The target is a nuclear transport factor 2 family protein from Kangiella.

Target sequence: MSKTELSELKLNQLTPEQRLKITQDIVDDLVRALNVGNYSLVWRYFSDEFTKTMGAAEFSSLHQKVTNQYQKLRVQEQTSSRLKDGNLFEQWLISTDSSQTLSLSLELTAVKEFLVIENLSLDKA

Starting nanobody, numbered sequentially rather than by an antibody scheme: DVQLQESGGGLVQAGGSLRLSCAASGSILDLLAVGWWRQAPGKEREFVARIIHKHVTELADSVKGRFTISIDSAENTLALQMNRLKPEDTAVYYCFARVKGDYWGQGTQVTVSS

This is the structural model for those sequences.
């Protein structure tokens, strides 16, 4: 029904403060979903391409692996945010109930009006 | 499966104000892009205002300074405050949301008399 998409979201038009607010919300929802294994909390953030390899079953497996090894995850802070060629690469520090701290890496891009996750990984920090 | 219902339209004199509301069937904070479009008779539907990711607000040039878009999370509604209305603002106003798919309300008529 849209006759034109006059204002597609462009990553270079967001201020760093706007980007942080948006990606903070995404990371908070992602970590909450990982702790409880609830794909419905995050599927709206995943690009169509990423959902081909990170669907509900794959997310449930990730939840089980992560919580079995680290128990509860908590978002701490963004450690980097880098815009390159229309893609946003971010790293976030994640604390756990184990003694391990993790780094959440996100690759995001703009699709129409919003940011979507193209890839994610959790690694030891 | 997002259902949207507009309210607040009506007849107003030029220079007057109206406030439109849009109720959503689920949490409005879970909608990634929410906004307002309008369609005058014989014209194509045109963008009015939107909020993207709760934190980016955009307005069409023709309404900047006169219209304000906001989310009322307590009422779970999207609002459009329209001030200093002009006859050219006369249109059916549609609430719009995008979450993977596009969702539209049925529209509410705003008529601005000279």
């Amino acid at each position: 029904m849209s006759k034109t998409e006059l204002s597609e979201l462009k990553l270079n038009q967001l201020t760093p403060e706007q980007r942080l607010k948006i990606t903070q919300d995404i990371v908070d929802d992602l970590v909450r979903a990982l702790n409880v294994g609830n794909y419905s909390l995050v599927w709206r953030y995943f690009s169509d391409e990423f959902t081909k390899t990170m669907g509900a079953a794959e997310f449930s497996s990730l939840h089980q692996k992560v919580t079995n090894q680290y128990q509860k995850l908590r978002v701490q802070e963004q450690t980097s945010s880098r815009l390159k060629d229309g893609n946003l690469f971010e790293q976030w520090l994640i604390s756990t109930d184990s003694s391990q701290t993790l780094s959440l890496s996100l690759e995001l891009t703009a699709v129409k009006e919003f940011l979507v996750i193209e890839n994610l990984s959790l690694d030891k920090a | 499966d997002v259902q949207l219902q507009e309210s607040g339209g009506g007849l107003v004199q030029a220079g007057g104000s109206l406030r439109l509301s849009c109720a959503a069937s689920g949490s409005i904070l879970d909608l990634l892009a929410v906004g307002w479009w309008r369609q005058a008779p014989g014209k194509e539907r045109e963008f009015v205002a939107r909020i993207i990711h709760k934190h980016v607000t955009e307005l069409a040039d023709s309404v900047k300074g006169r219209f304000t878009i906001s989310i009322d999370s307590a009422e779970n509604t999207l609002a459009l405050q329209m001030n200093r209305l002009k006859p050219e603002d006369t249109a059916v106003y549609y609430c719009f949301a995008r979450v993977k798919g596009d969702y539209w309300g049925q529209g509410t008529q705003v008529t601005v008399s000279s």

All structures and outcomes here are computed, and none has been measured.

## Candidate 1: positions 30 and 100

What happens when D30→K and K100→D reverse two charges on the starting nanobody, our first incumbent? D30 in CDR1 forms a salt bridge and a backbone hydrogen bond with target R44. K100 in CDR3 lies against target W43 and R44, hydrogen-bonds to the F46 backbone and pairs with D48.

The candidate ranks far lower, and no reliable binding arrangement emerges. Both swaps probably turn attraction into repulsion, though their effects cannot be separated.

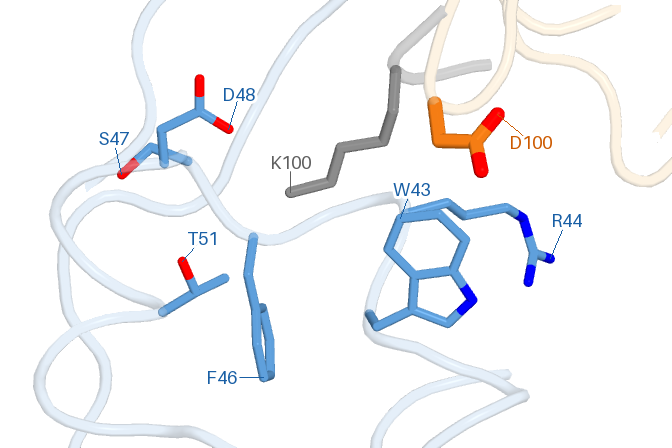
K100→D is overlaid on the incumbent's pose near W43, R44 and D48, with the old side chain gray, the new one orange and target residues blue. Here and below, any dashes link polar atoms that lie close in one sampled model; the text follows the consensus of the predictions, so the two can differ.

## Candidate 2: position 54

K54 in CDR2 forms a salt bridge with D25 on a target helix, so what does K54→D do?

Predicted binding is sharply reduced, and the nanobody cannot be placed with confidence. This single swap would set acid against acid, which suggests that charge matters near target D25.

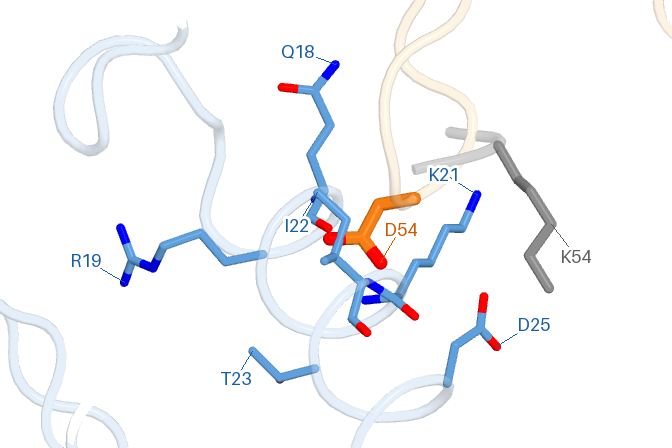
K54→D is overlaid on the incumbent's pose near target K21, I22 and D25.

## Candidate 3: positions 30, 32 and 96

How do D30→Y, L32→F and F96→T fare together? D30 pairs with target R44, its CDR1 neighbor L32 nestles against target R44, Y45 and F114, and F96 in CDR3 grazes target E113.

The modelled interface deteriorates. Y30 keeps the backbone hydrogen bond but loses the salt bridge, F32 meets the same partners as leucine, and T96 makes no lasting contact. Either the lost charge pair or the lost ring at 96 could contribute.

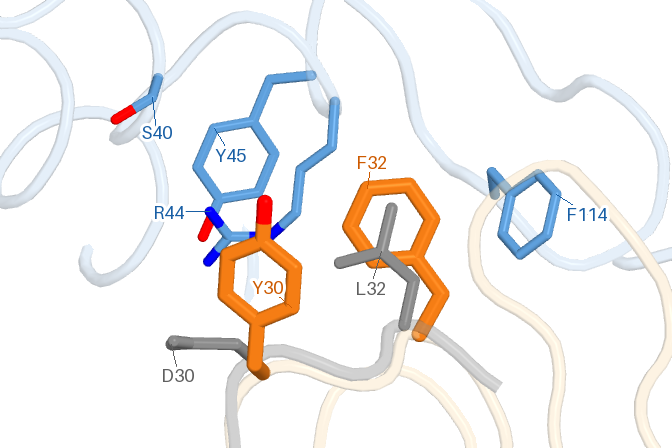
D30→Y and L32→F are shown with target R44, Y45 and F114.

## Candidate 4: position 52

I52 in CDR2 rests against E113 in a target loop. Does I52→L make a difference?

Predicted binding is essentially unchanged, and the incumbent stays. Leucine also rests against E113, so these equally sized hydrophobic side chains seem interchangeable in this setting.

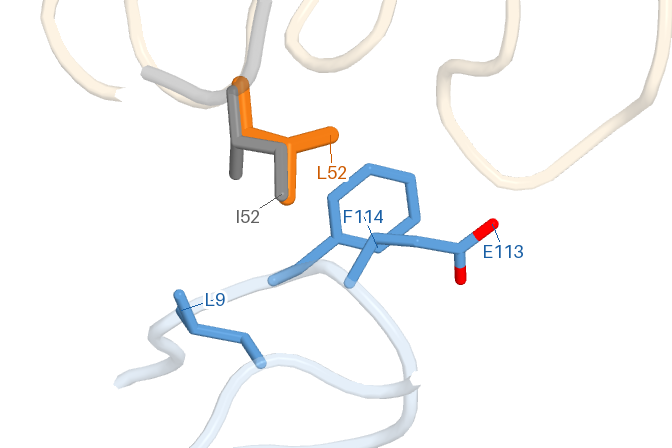
I52→L is shown with target L9, E113 and F114.

## Candidate 5: position 99

What comes of V99→M, at a CDR3 position that touches target R44?

The modelled interface improves, and this candidate becomes the incumbent. M99 has the same partner as valine. Its longer, flexible side chain may fit more closely along the arginine's hydrocarbon stem, although no new contact accounts for the gain.

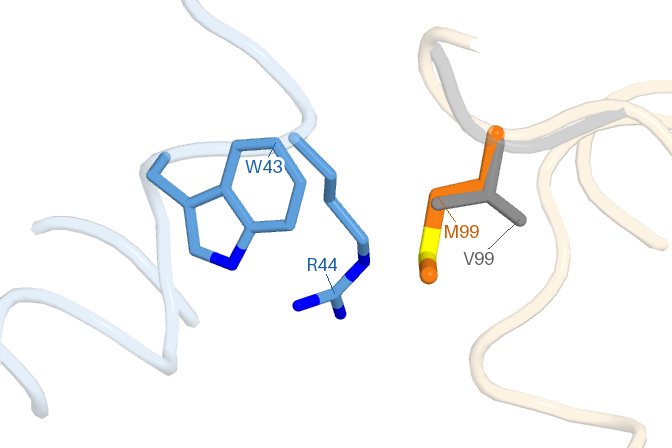
V99→M is shown with target W43 and R44.

## Candidate 6: positions 54 and 56

In the new incumbent, K54 pairs with target D25 and V56 leans on target Q18. How does CDR2 respond to K54→N with V56→D?

The pair is strongly disfavored by the calculation, which settles on no dependable pose. Asparagine cannot supply the salt bridge, and aspartate brings a charge to a spot held by a nonpolar side chain. Either could be costly.

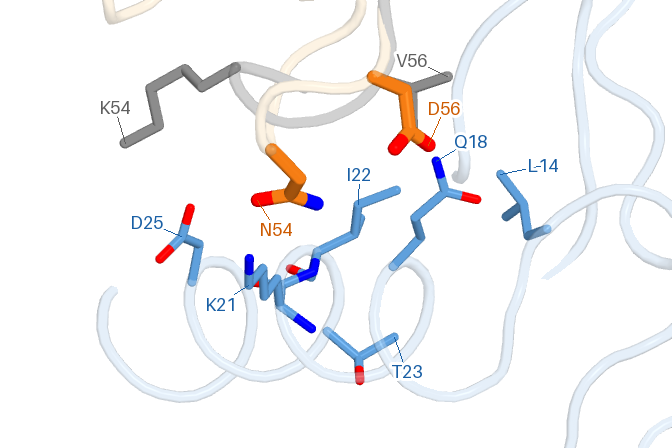
K54→N and V56→D are overlaid on the incumbent's pose near target L14, Q18 and D25.

## Candidate 7: position 102

D102 in CDR3 has no persistent partner on the target. What follows from D102→R?

The candidate ranks lower. R102 forms a salt bridge with target E113 but also comes close to the positive target K112, and binder I52 loses its contact with E113. These costs may outweigh the new charge pair.

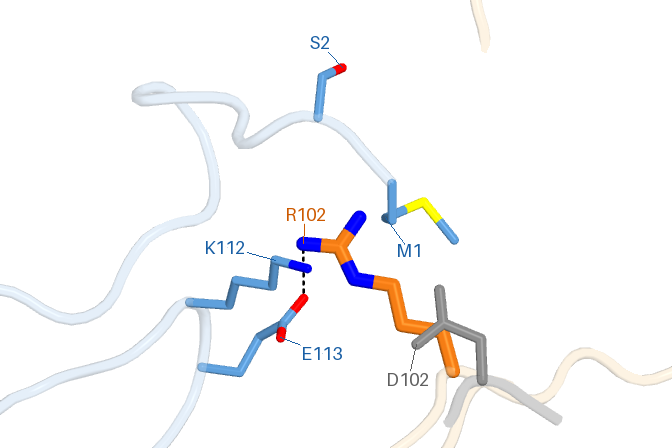
D102→R is shown with target K112 and E113.

## Candidate 8: positions 54 and 55

What about K54→R with H55→D? K54 pairs with target D25, while H55 hydrogen-bonds to that same acid and lies against target K21 and I22.

The modelled interface deteriorates badly. R54 pairs with target D29 instead and approaches the positive R44. D55 gains a salt bridge to target K21 but sits near the negative D25. The new charge pairs apparently cannot offset the nearby like charges and the loss of both bonds to D25.

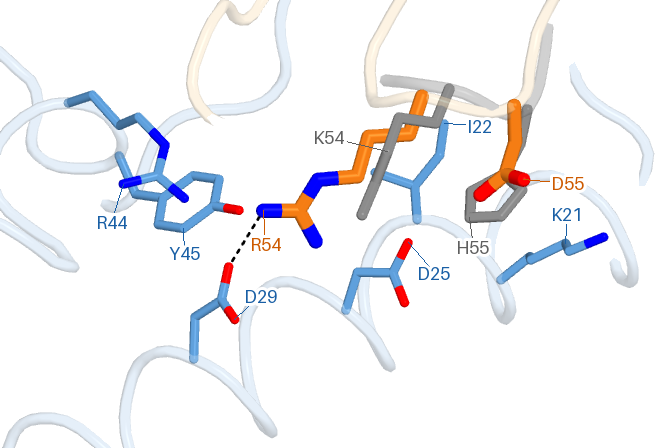
K54→R and H55→D are shown with target K21, D25, D29 and R44.

## Candidate 9: positions 98 and 100

R98 in CDR3 contacts target K112, E113 and F114, pairing with the acid while sitting close to the lysine's charge. K100 bridges to target D48. What is the effect of R98→G with K100→R?

Predicted binding is reduced. R100 reproduces the lysine's contacts, whereas G98 only brushes F114, and binder I52 shifts from target E113 to L9. Weaker engagement of E113 is a plausible cause, but the bulkier R100 may share responsibility.

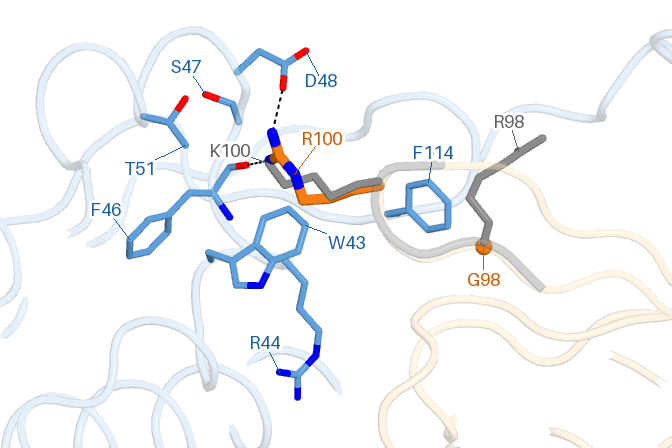
R98→G and K100→R are shown with target W43, R44, D48 and F114.

## Candidate 10: positions 52 and 100

I52 sits against target E113, and K100 bonds to target D48 and the F46 backbone. Where do I52→Y and K100→M lead?

The candidate ranks far lower, with its placement on the target uncertain. Methionine roughly matches lysine in length but can form neither of those side-chain bonds. Tyrosine may also be too bulky at 52.

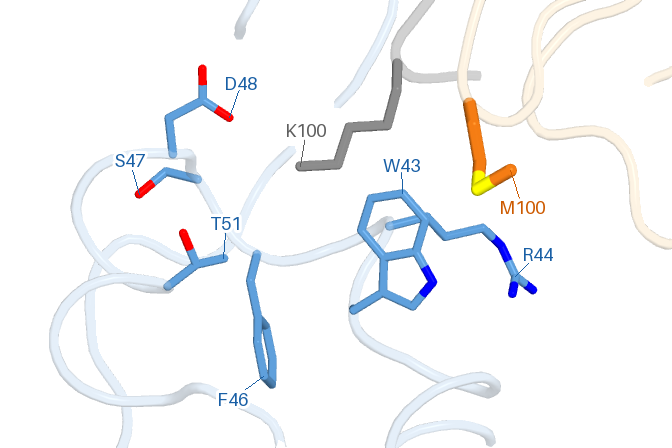
K100→M is shown with target W43, R44, F46 and D48.

## Candidate 11: positions 30, 52 and 98

How does the calculation treat D30→G, I52→F and R98→H? D30 pairs with target R44, I52 touches target E113, and R98 forms a salt bridge with E113.

Predicted binding is greatly reduced. G30 retains only the backbone hydrogen bond, F52 turns to target L9, and H98 lies against target F114 alone. Losing both salt bridges with nothing to replace them probably hurts, though no swap is isolated.

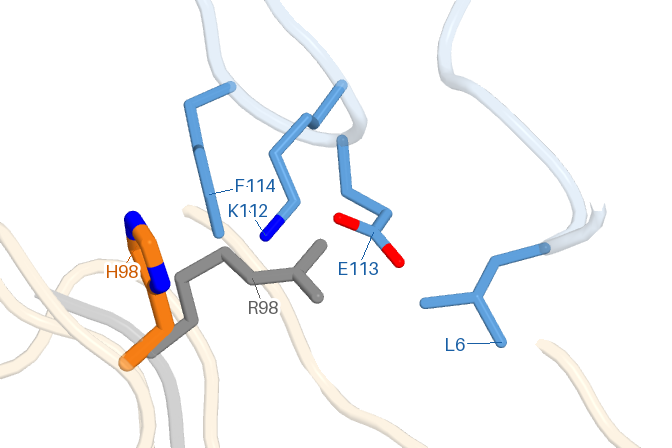
R98→H is shown with target K112, E113 and F114.

## Candidate 12: positions 96 and 102

F96 only skims target E113, and D102 has no regular contact. What happens with F96→Y and D102→R together?

This combination is favored by the calculation and becomes the incumbent. Y96 lies against E113 and hydrogen-bonds to it, while R102 pairs with E113 without the close approach to target K112. Binder I52 moves to target L9.

Since D102→R alone ranks lower, the tyrosine makes the difference, perhaps by holding the glutamate where arginine can reach it comfortably. Whether Y96 needs R102 is untested.

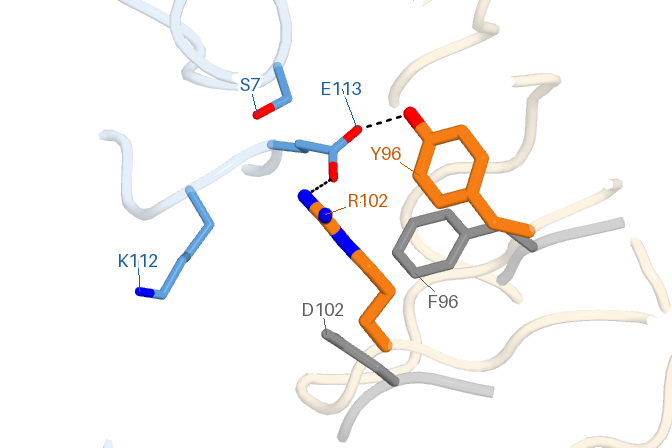
F96→Y and D102→R are shown with target S7, K112 and E113.

## Candidate 13: positions 31 and 52

L31 in CDR1 has no consistent target contact, and I52 now rests on target L9. What do L31→F and I52→L bring?

The modelled interface deteriorates. F31 finds no partner, and L52 touches both L9 and E113. Binder V56 loses target L14 and Q18, and R98 fits less closely against E113, suggesting a small, unhelpful shift in the interface.

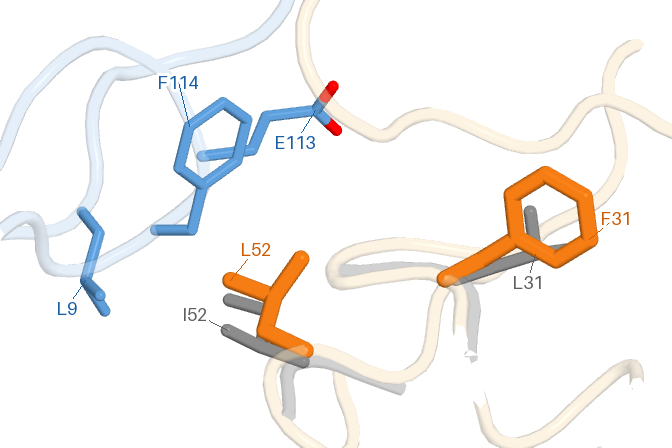
L31→F and I52→L are shown with target L9, E113 and F114.

## Candidate 14: position 52

With I52 against target L9 in this incumbent, how does I52→L fare on its own?

It ranks lower. L52 again spans L9 and E113, and binder V56 again loses target L14. The swap is neutral in candidate 4, so its effect seems to depend on its surroundings. With Y96, R98 and R102 all at E113, leucine may crowd the site.

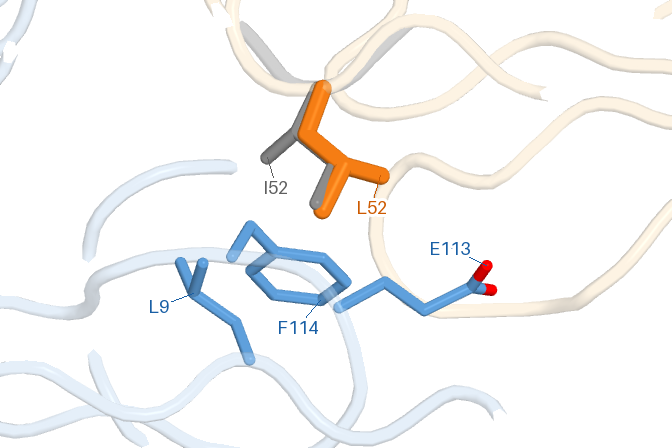
I52→L is shown with target L9, E113 and F114.

## Candidate 15: positions 52, 57 and 98

What results from combining I52→L, T57→I and R98→G? I52 touches target L9, T57 in CDR2 has no stable contact, and R98 lies along target K112, E113 and F114, pairing with the acid.

The candidate ranks about level with the incumbent, which stays. L52 moves to E113, I57 gains no partner, and G98 just grazes F114. Binder R50 trades its E113 salt bridge for another hydrogen bond to target S7. R98 seems dispensable here, perhaps because Y96 and R102 still bond to E113.

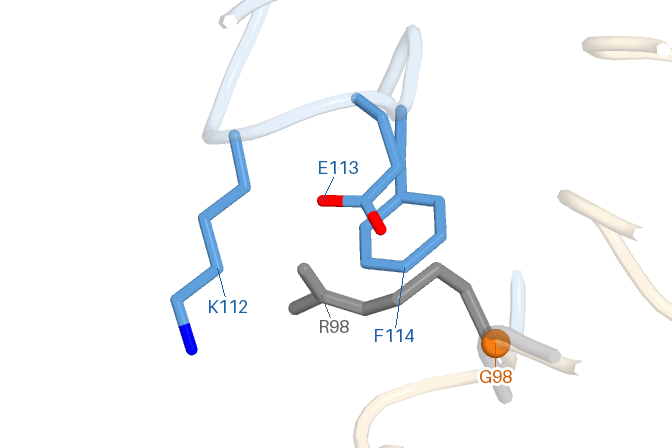
R98→G is shown with target K112, E113 and F114.

## Candidate 16: position 96

Y96 lies against target E113 and donates a hydrogen bond to it. What does Y96→R do?

The swap is disfavored by the calculation. R96 forms a salt bridge with E113, but binder R98 and R102 both lose theirs. The arginines likely compete for one carboxylate, whereas neutral tyrosine can share it.

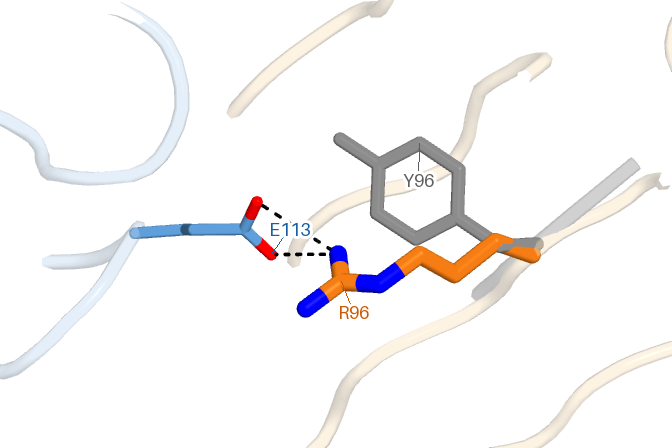
Y96→R is shown with target E113.

## Candidate 17: positions 31, 52 and 98

L31 has no regular partner, I52 touches target L9, and R98 pairs with target E113. How do L31→F, I52→L and R98→G fare as a set?

Predicted binding is improved, and the candidate becomes the incumbent. L52 settles against E113, while G98 makes only glancing contact with target F114. Binder A33 now meets F114, Y96 meets target L6, and R50 again exchanges its E113 salt bridge for a hydrogen bond to target S7.

Candidate 13 differs only in keeping R98, so glycine helps in this setting, possibly by relieving crowding and excess positive charge around E113. F31 still has no steady partner, so the contacts do not explain the advantage over candidate 15.

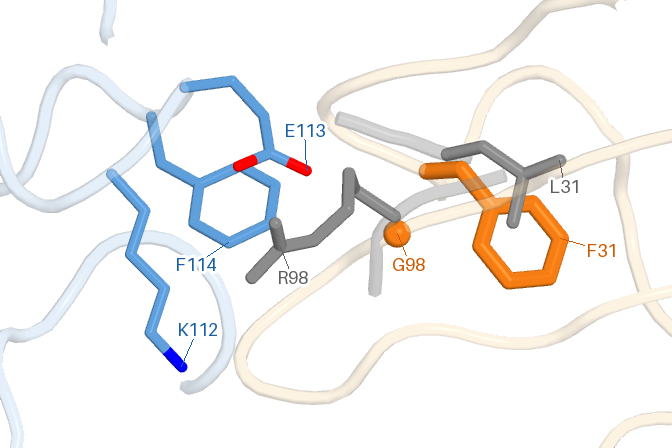
L31→F and R98→G are shown with target K112, E113 and F114.

## What the predictions favor

Candidate 17 is the best overall. It carries L31→F, I52→L, F96→Y, R98→G, V99→M and D102→R, ranks far higher than the start, and has a confidently modelled interface.

Final sequence: DVQLQESGGGLVQAGGSLRLSCAASGSILDFLAVGWWRQAPGKEREFVARILHKHVTELADSVKGRFTISIDSAENTLALQMNRLKPEDTAVYYCYAGMKGRYWGQGTQVTVSS

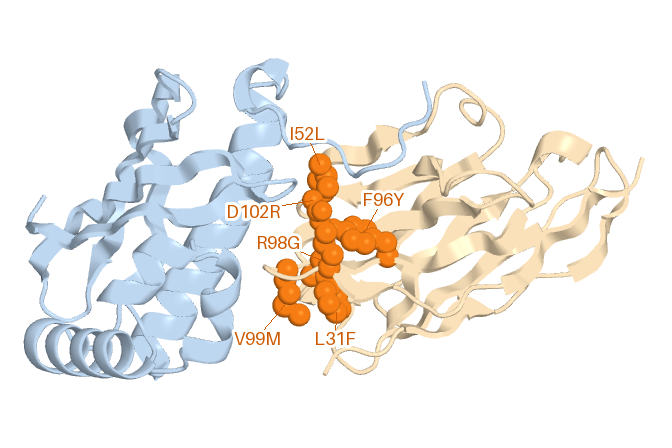
The final complex shows the target in pale blue, the nanobody in pale orange and the side chains that differ from the start as orange spheres.

At target D25, the predictions favor lysine at binder position 54, with H55 as a hydrogen-bond partner. Beside them, binder H53 and V56 cover target I22, L115, L14 and Q18.

Around target R44, they favor methionine over valine at 99, with L32 alongside and a backbone hydrogen bond from position 30. Position 100 appears to need a long, positive side chain that reaches target D48 and the F46 backbone.

At target E113, they favor a neutral hydrogen-bond donor, Y96, together with the salt bridge from R102 and an aliphatic residue at 52. Glycine at 98 is favored only with these in place and F31 present. Nearby, binder W37 and R50 hold the target loop from T4 to S7.

The predictions argue against acids facing target D25 or D48 and against packing more arginines around E113. Aromatic rings at 52 also look risky, though they appear only alongside other swaps.